User: How can a nanobody grip a largely helical surface where aromatic rings lie among charged and polar side chains? The target is an archaeal DUF302 domain-containing protein.

Target sequence: MKVEEIISKFGFDQTVEFLERSVDENGLKTVSVINAQANLRKIGVETGGNKILEVFHPKLAKEVFDSDLRAGIVPPLRIYIYEENGTTHVETQNAAELFSEFNGLEELGRKVDGMLNSVIKSVK

Starting nanobody: EVQLVESGGGLVQAGESLRLSCAASGSISSATVGGWYRQPPGKQREGVAAITSKDFKLYAESVKGRFAISKANAKNTVYLQMNSLRPEDTAVYYCKVDTRRDSYWGQGTQVTVSS

Predicted starting complex, target first:
């Protein structure tokens, strides 16, 4: 699976905050957030910052379903933010690749990738 | 194509203020994000501040409370007000403007803060 990866020029908390806003401003919605740092702390494991933003939009989901219901497994798309050695990393899934196995979704996949790239370049 | 020109840099003493301006050669009404970055001597370029088209603002922790980013769309300009300057703020400051498809960078303006 291909991922797009960048290094944020901002700290972890600032990066998460800005990306959540940028998702909204780029025509997507954050549908859930996974805080792995908090989850691991519940079992006594300390880590650096670690969050996944799961993003999509209901209007885009309808386009997916109308084209190929089997592709409903693809959304939401993930933006993964983590700290390593004082550096904040951001990774996104490639939507065009994920949708490539399904009927009629190549253009939608490229559109979503454009939105995701616009989101993550805001901290690059 | 948009060209960005930074101005307002210079030599100041610690505790003083400077205001940086970033003037775009064309309309930035389609810009999604404006930002300021800096490269201290011998170090990697780092983010300083960013502002979205809807006026959401982000700051690096090291400058929060001292610096303020703003924009004037009618003037195609992004600003950075830099207060309570410290020697560690010494760097070349770069303006960046993002659209959905492209990113544009300025040439940089030197800020030097002496103790």
């Amino acid at each position: 699976m291909k991922v797009e990866e960048i290094i944020s020029k901002f700290g972890f908390d600032q990066t998460v905050e800005f990306l959540e806003r940028s998702v909204d401003e780029n025509g997507l919605k954050t549908v859930s957030v996974i805080n792995a740092q908090a989850n691991l702390r519940k079992i006594g494991v300390e880590t650096g910052g670690n969050k996944i933003l799961e993003v999509f939009h209901p209007k885009l989901a309808k386009e997916v379903f109308d084209s190929d219901l089997r592709a409903g497994i693809v959304p939401p798309l993930r933006i993964y933010i983590y700290e390593e050695n004082g550096t904040t990393h951001v990774e996104t899934q490639n939507a065009a690749e994920l949708f490539s196995e399904f009927n009629g979704l190549e253009e939608l996949g490229r559109k979503v990738d454009g939105m995701l790239n616009s989101v993550i370049k805001s901290v690059k | 194509e948009v060209q960005l020109v930074e101005s307002g840099g210079g030599l100041v003493q610690a505790g003083e203020s400077l205001r940086l301006s970033c003037a775009a050669s064309g309309s930035i009404s389609s810009a999604t994000v404006g930002g300021w970055y800096r490269q201290p001597p011998g170090k990697q370029r780092e983010g300083v501040a960013a502002i979205t088209s809807k006026d959401f603002k982000l700051y690096a922790e090291s400058v929060k409370g001292r610096f303020a980013i703003s924009k004037a769309n009618a003037k195609n300009t992004v600003y950075l007000q830099m207060n309570s300057l410290r020697p560690e703020d010494t760097a070349v400051y770069y303006c960046k403007v993002d659209t959905r498809r492209d990113s544009y960078w300025g040439q940089g303006t030197q800020v030097t803060v002496s103790s």

Reply: It has to cover the rings while leaving polar groups with partners or water. Every structure and binding effect here is a model's prediction, untested by assay. Numbering is sequential along each chain, not by an antibody scheme.

User: What do the binder mutations R100Y and S103T do in CDR3?

Reply: R100 hydrogen-bonds to target N26 and, through its backbone, S118; S103 grazes target K121. This candidate ranks far higher and becomes the baseline. Y100 lies against target G114, M115 and S118, with hydrogen bonds to M115 and K121. T103 stays peripheral, so the ring's fit against the helix is the likelier cause.

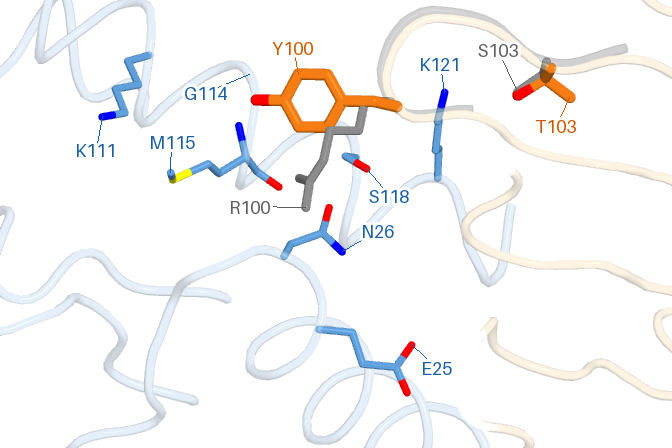
R100Y and S103T near target M115, S118 and K121, with old side chains gray, new ones orange and target residues blue. Dashes in these pictures mark polar contacts in a single prediction; a bond that most other predictions lack is treated as absent in the text.

User: And V33E with Y100M?

Reply: V33, in CDR1, touches target F18, and Y100 covers the helix around target M115. Computed binding drops sharply, leaving no reliable pose. A charge beside F18, the lost ring, or both may be responsible.

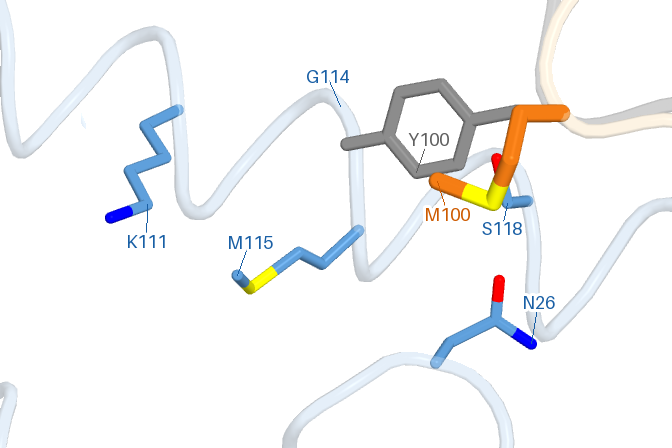
Y100M near target G114, M115 and S118.

User: What about K54N and T99Q?

Reply: K54, in CDR2, rests against target E25, while the T99 backbone bonds to target K121. The candidate ranks far lower. Its placement is uncertain, though losing a positive charge near E25 could contribute.

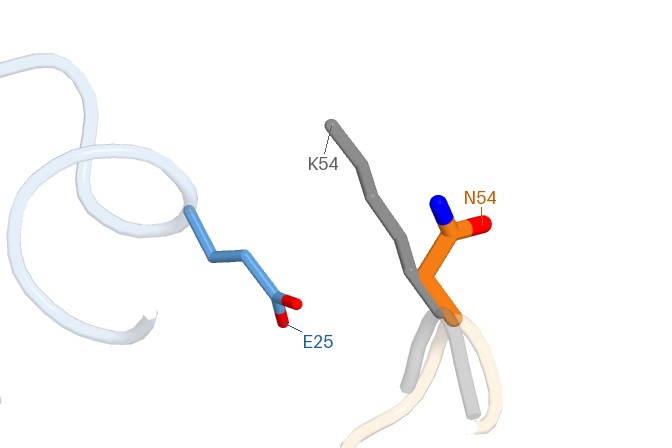
K54N, overlaid on the baseline pose, near target E25.

User: How does V33A fare alone?

Reply: It trims the valine that meets target F18. The candidate is predicted to bind more tightly and becomes the baseline. A33 only brushes target S122, but binder A50 gains contact with target F10, and the S53 and K54 backbones bond to target E25. The smaller residue may let CDR2 settle closer.

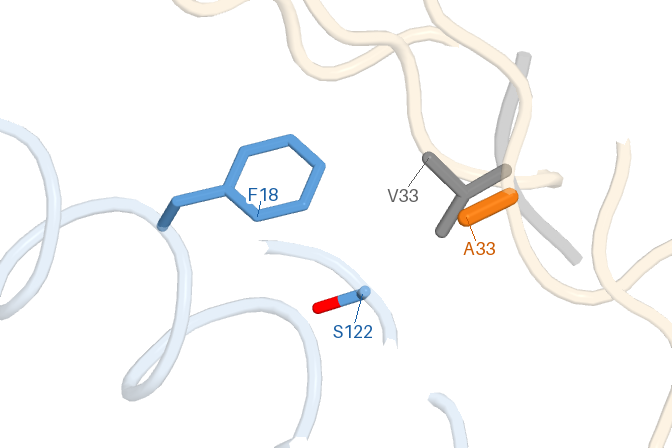
V33A near target F18 and S122.

User: What happens with Y100P and T103S?

Reply: Y100 now contacts target S118 and bonds through its backbone to K121, which T103 skims. The pair ranks lower. P100 hardly reaches either residue, and S103 remains marginal. Proline lacks both the aromatic ring and a backbone NH, which may explain the loss.

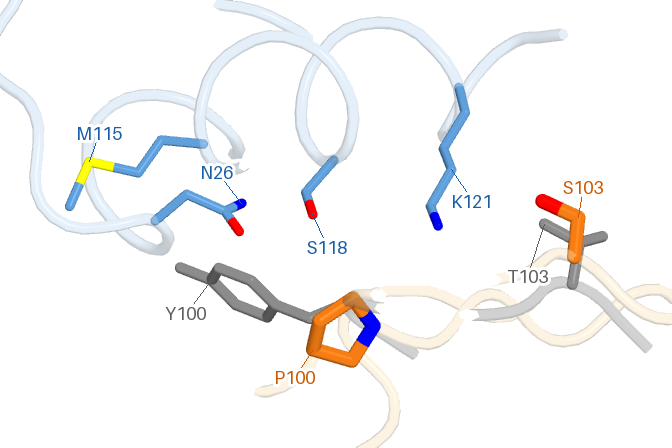
Y100P and T103S near target S118 and K121.

User: And I51G with L58V in CDR2?

Reply: I51 grazes target F18, while L58 sits against target F10, Q14 and F18. The pair is predicted to be harmless, and the baseline stays. V58 keeps those partners and G51 remains marginal, suggesting that a smaller branched hydrocarbon suffices at 58.

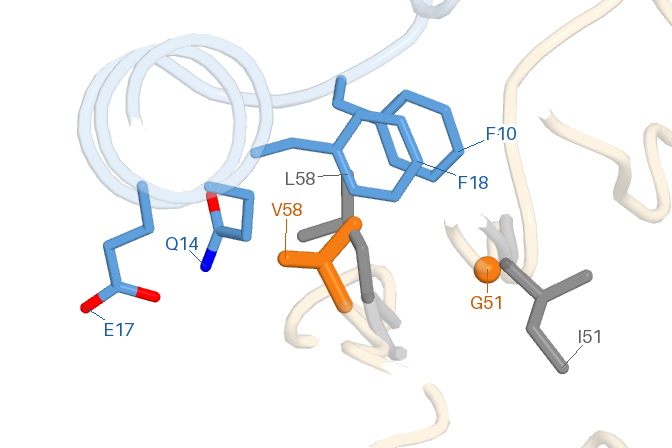
I51G and L58V near target F10, Q14 and F18.

User: What of F56D and L58W?

Reply: F56 lies across target E17, F18 and R21, and L58 covers the neighboring patch around target F10. By the model, this candidate is far less likely to bind. No dependable pose emerges; aspartate may repel E17, and tryptophan may be too bulky.

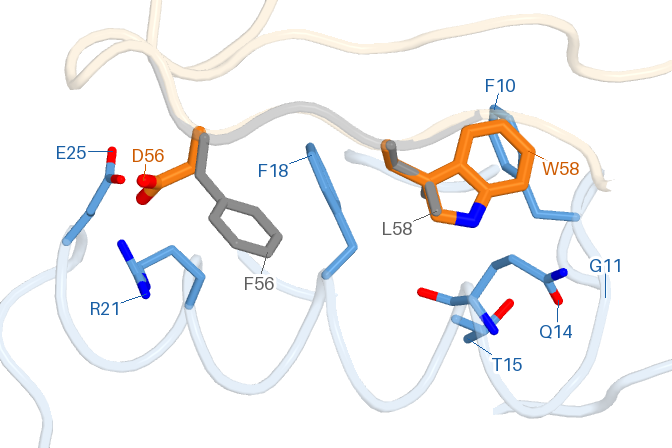
F56D and L58W, overlaid on the baseline pose, near target F10, F18 and R21.

User: Do R101W and T103D change anything?

Reply: Both original residues only skim target K121. Computed binding goes down steeply. The replacements touch K121 just as lightly, so the contacts do not explain the result.

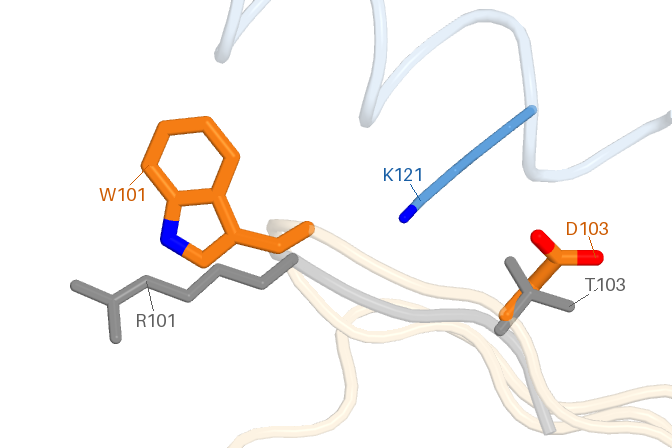
R101W and T103D near target K121.

User: How about L58G with Y100F?

Reply: L58 covers target F10, Q14 and F18; Y100 meets target S118 and K121. The candidate ranks far lower. G58 scarcely reaches its patch, and F100 shifts to target G114 and M115. Framework bonds rearrange too: G47 and E61 lose theirs to target K9 and Q14, Y37 and Y59 take over, and binder K96 nears the like-charged K9. A gap at 58 could unsettle the interface, though the missing tyrosine hydroxyl may also matter.

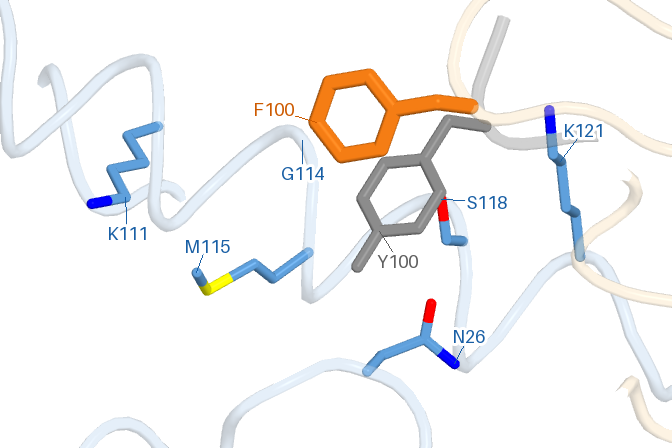
Y100F near target G114, M115 and S118.

User: And D55G with F56Y?

Reply: D55 has no lasting target contact, while F56 meets target E17, F18 and R21. Computed binding is about unchanged, and neither mutation is kept. Y56 preserves the ring contacts and adds a hydrogen bond to E17; G55 remains uninvolved.

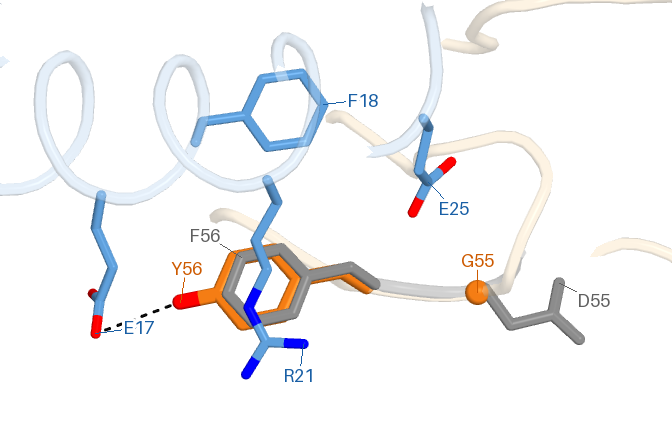
D55G and F56Y near target E17, F18 and R21.

User: What do D98S and D102S do?

Reply: D98 leans on target K121, and the D102 backbone bonds to it. The pair is predicted to be very harmful. Both serines make only glancing contact, and removing two negative charges plausibly weakens attraction to this lysine.

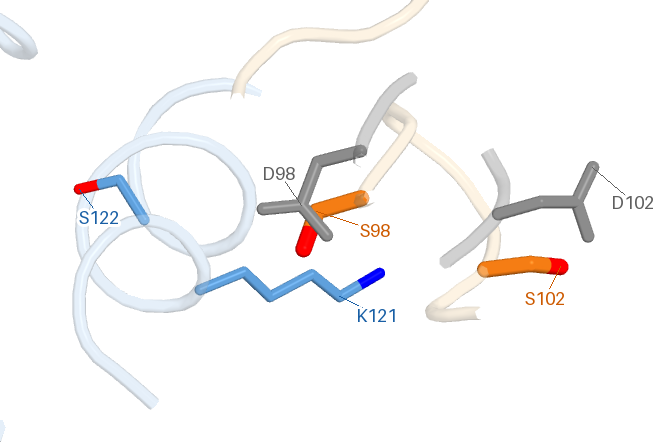
D98S and D102S near target K121 and S122.

User: What about F56Q alone?

Reply: It replaces the ring lying on target E17, F18 and R21. The candidate is predicted to bind far more weakly, with no trustworthy pose. This isolates position 56: a flexible polar amide apparently cannot substitute for a broad aromatic face.

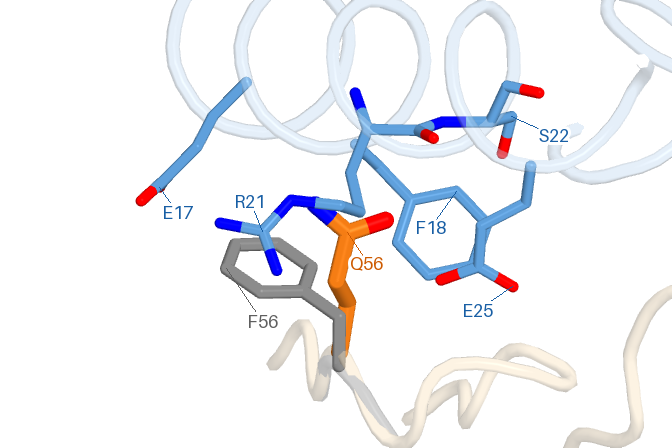
F56Q, overlaid on the baseline pose, near target E17, F18 and R21.

User: And F56Y alone?

Reply: The same ring, against target E17, F18 and R21, gains a hydroxyl. The candidate ranks about level, so F56 stays. Tyrosine keeps those contacts and bonds to E17, perhaps only repaying the cost of displacing water.

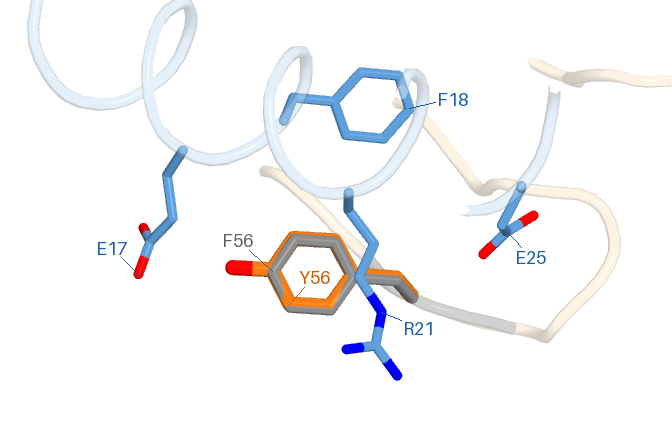
F56Y near target E17, F18 and R21.

User: What if A33P accompanies F56Y?

Reply: A33 brushes target S122, and F56 spans target E17, F18 and R21. Computed binding falls a long way. P33 has no steady contact, Y56 bonds to E17 but loses F18, and binder Y100 loses its bond to target K121. Since F56Y alone is neutral, proline is implicated, possibly through distorting CDR1.

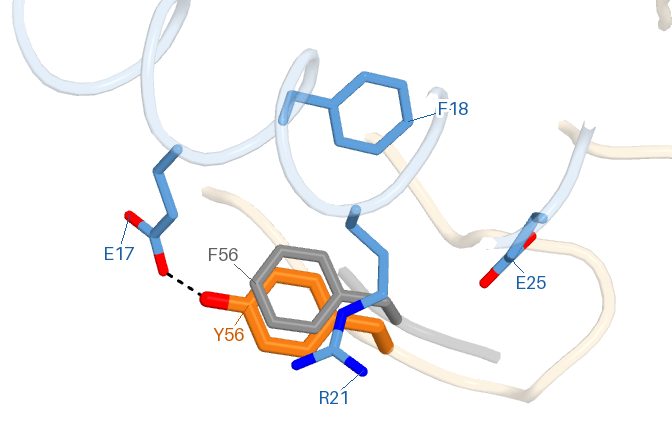
F56Y near target E17, F18, R21 and E25.

User: How do Y100L and D102I fare?

Reply: Y100 touches target S118, and both backbones bond to target K121. The candidate ranks much lower. L100 keeps its bond but loses S118, while I102 loses its bond. The missing ring and the missing charge are both plausible causes.

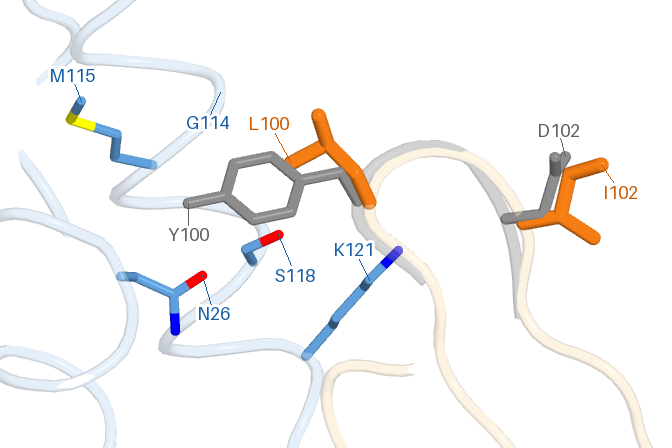
Y100L and D102I near target S118 and K121.

User: And K54G with L58F?

Reply: K54 contacts target E25, including through a backbone bond; L58 meets target F10, Q14 and F18. The model finds binding far less likely and cannot place the binder reliably. Glycine may loosen CDR2, or phenylalanine may crowd the patch.

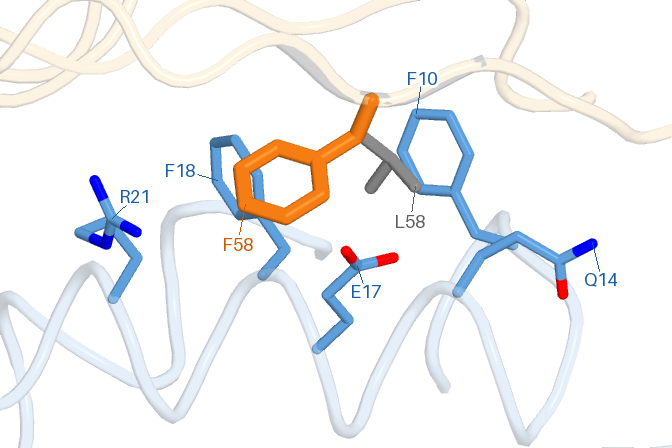
L58F, overlaid on the baseline pose, near target F10, Q14 and F18.

User: What about F56R and D98N?

Reply: F56 rests on target E17, F18 and R21, and D98 on target K121. The mutations are predicted to be strongly harmful, and the pose is unresolved. Arginine could repel R21, while asparagine removes a charge that complements K121.

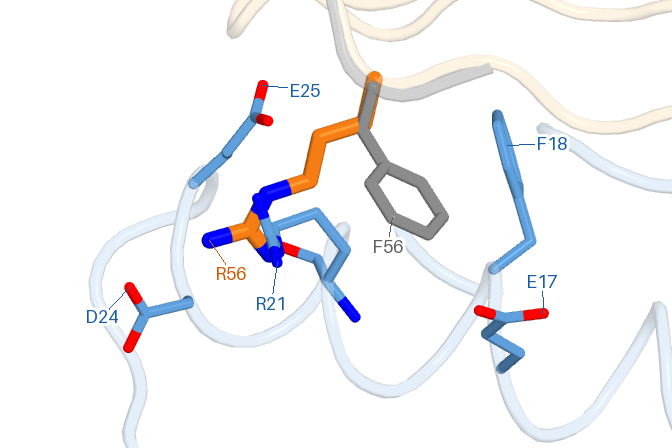
F56R, overlaid on the baseline pose, near target E17, F18 and R21.

User: What happens with F56L and K96E?

Reply: F56 covers target E17, F18 and R21; K96 bonds to the backbone of target K121 and K124. This candidate ranks far lower, without a credible pose. Glutamate cannot donate lysine's hydrogen bonds, and leucine may cover too little surface.

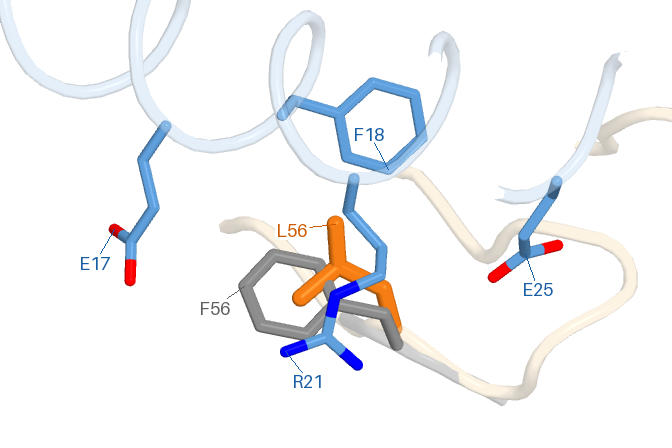
F56L, overlaid on the baseline pose, near target E17, F18 and R21.

User: And L58I with D102E?

Reply: L58 touches target F10, Q14 and F18, and the D102 backbone bonds to target K121. Computed binding goes up, making this the baseline. I58 and E102 keep the same partners, so the contacts neither explain the gain nor single out one mutation.

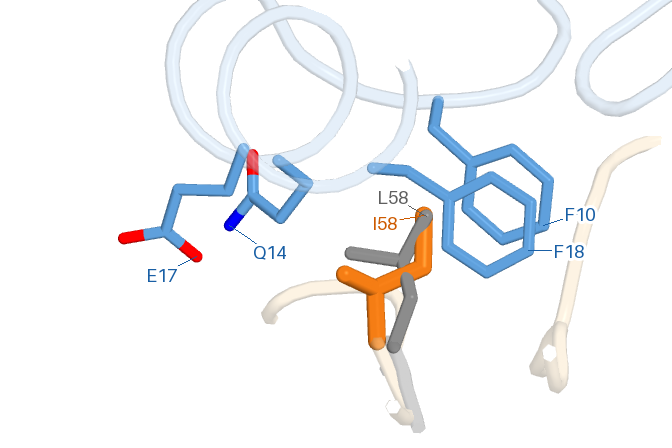
L58I near target F10, Q14 and F18.

User: Which design ranks highest overall?

Reply: That candidate, carrying V33A, L58I, R100Y, D102E and S103T. It ranks far above the start and has a confidently predicted interface.

Final sequence: EVQLVESGGGLVQAGESLRLSCAASGSISSATAGGWYRQPPGKQREGVAAITSKDFKIYAESVKGRFAISKANAKNTVYLQMNSLRPEDTAVYYCKVDTYRETYWGQGTQVTVSS

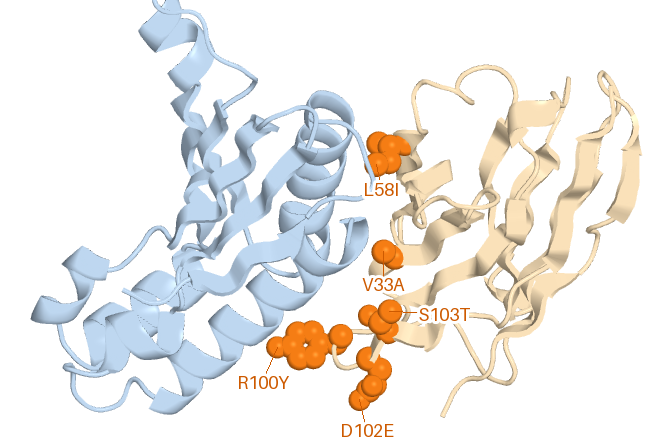
The final complex, with the target pale blue, the binder pale orange and side chains that differ from the start as orange spheres.

User: So what does this target want from a binder?

Reply: Around target F10 and F18, the predictions favor phenylalanine or tyrosine at binder position 56, a branched hydrocarbon at 58 and a small alanine at 33. Nearby, binder residues 52 to 54 hydrogen-bond to target E25, and framework Y37, G47 and E61 engage target K9, F10 and Q14.

In CDR3, they favor tyrosine at 100 against target G114 and S118, lysine at 96 for the target's backbone, and acids at 98 and 102 near target K121.

They most clearly disfavor glutamine at 56 and proline at 33. Paired mutations, whose effects cannot be separated, also argue against other nonaromatic residues at 56, glycine or large rings at 58, a negative charge at 33, replacing K54 or Y100, and removing the acids near target K121.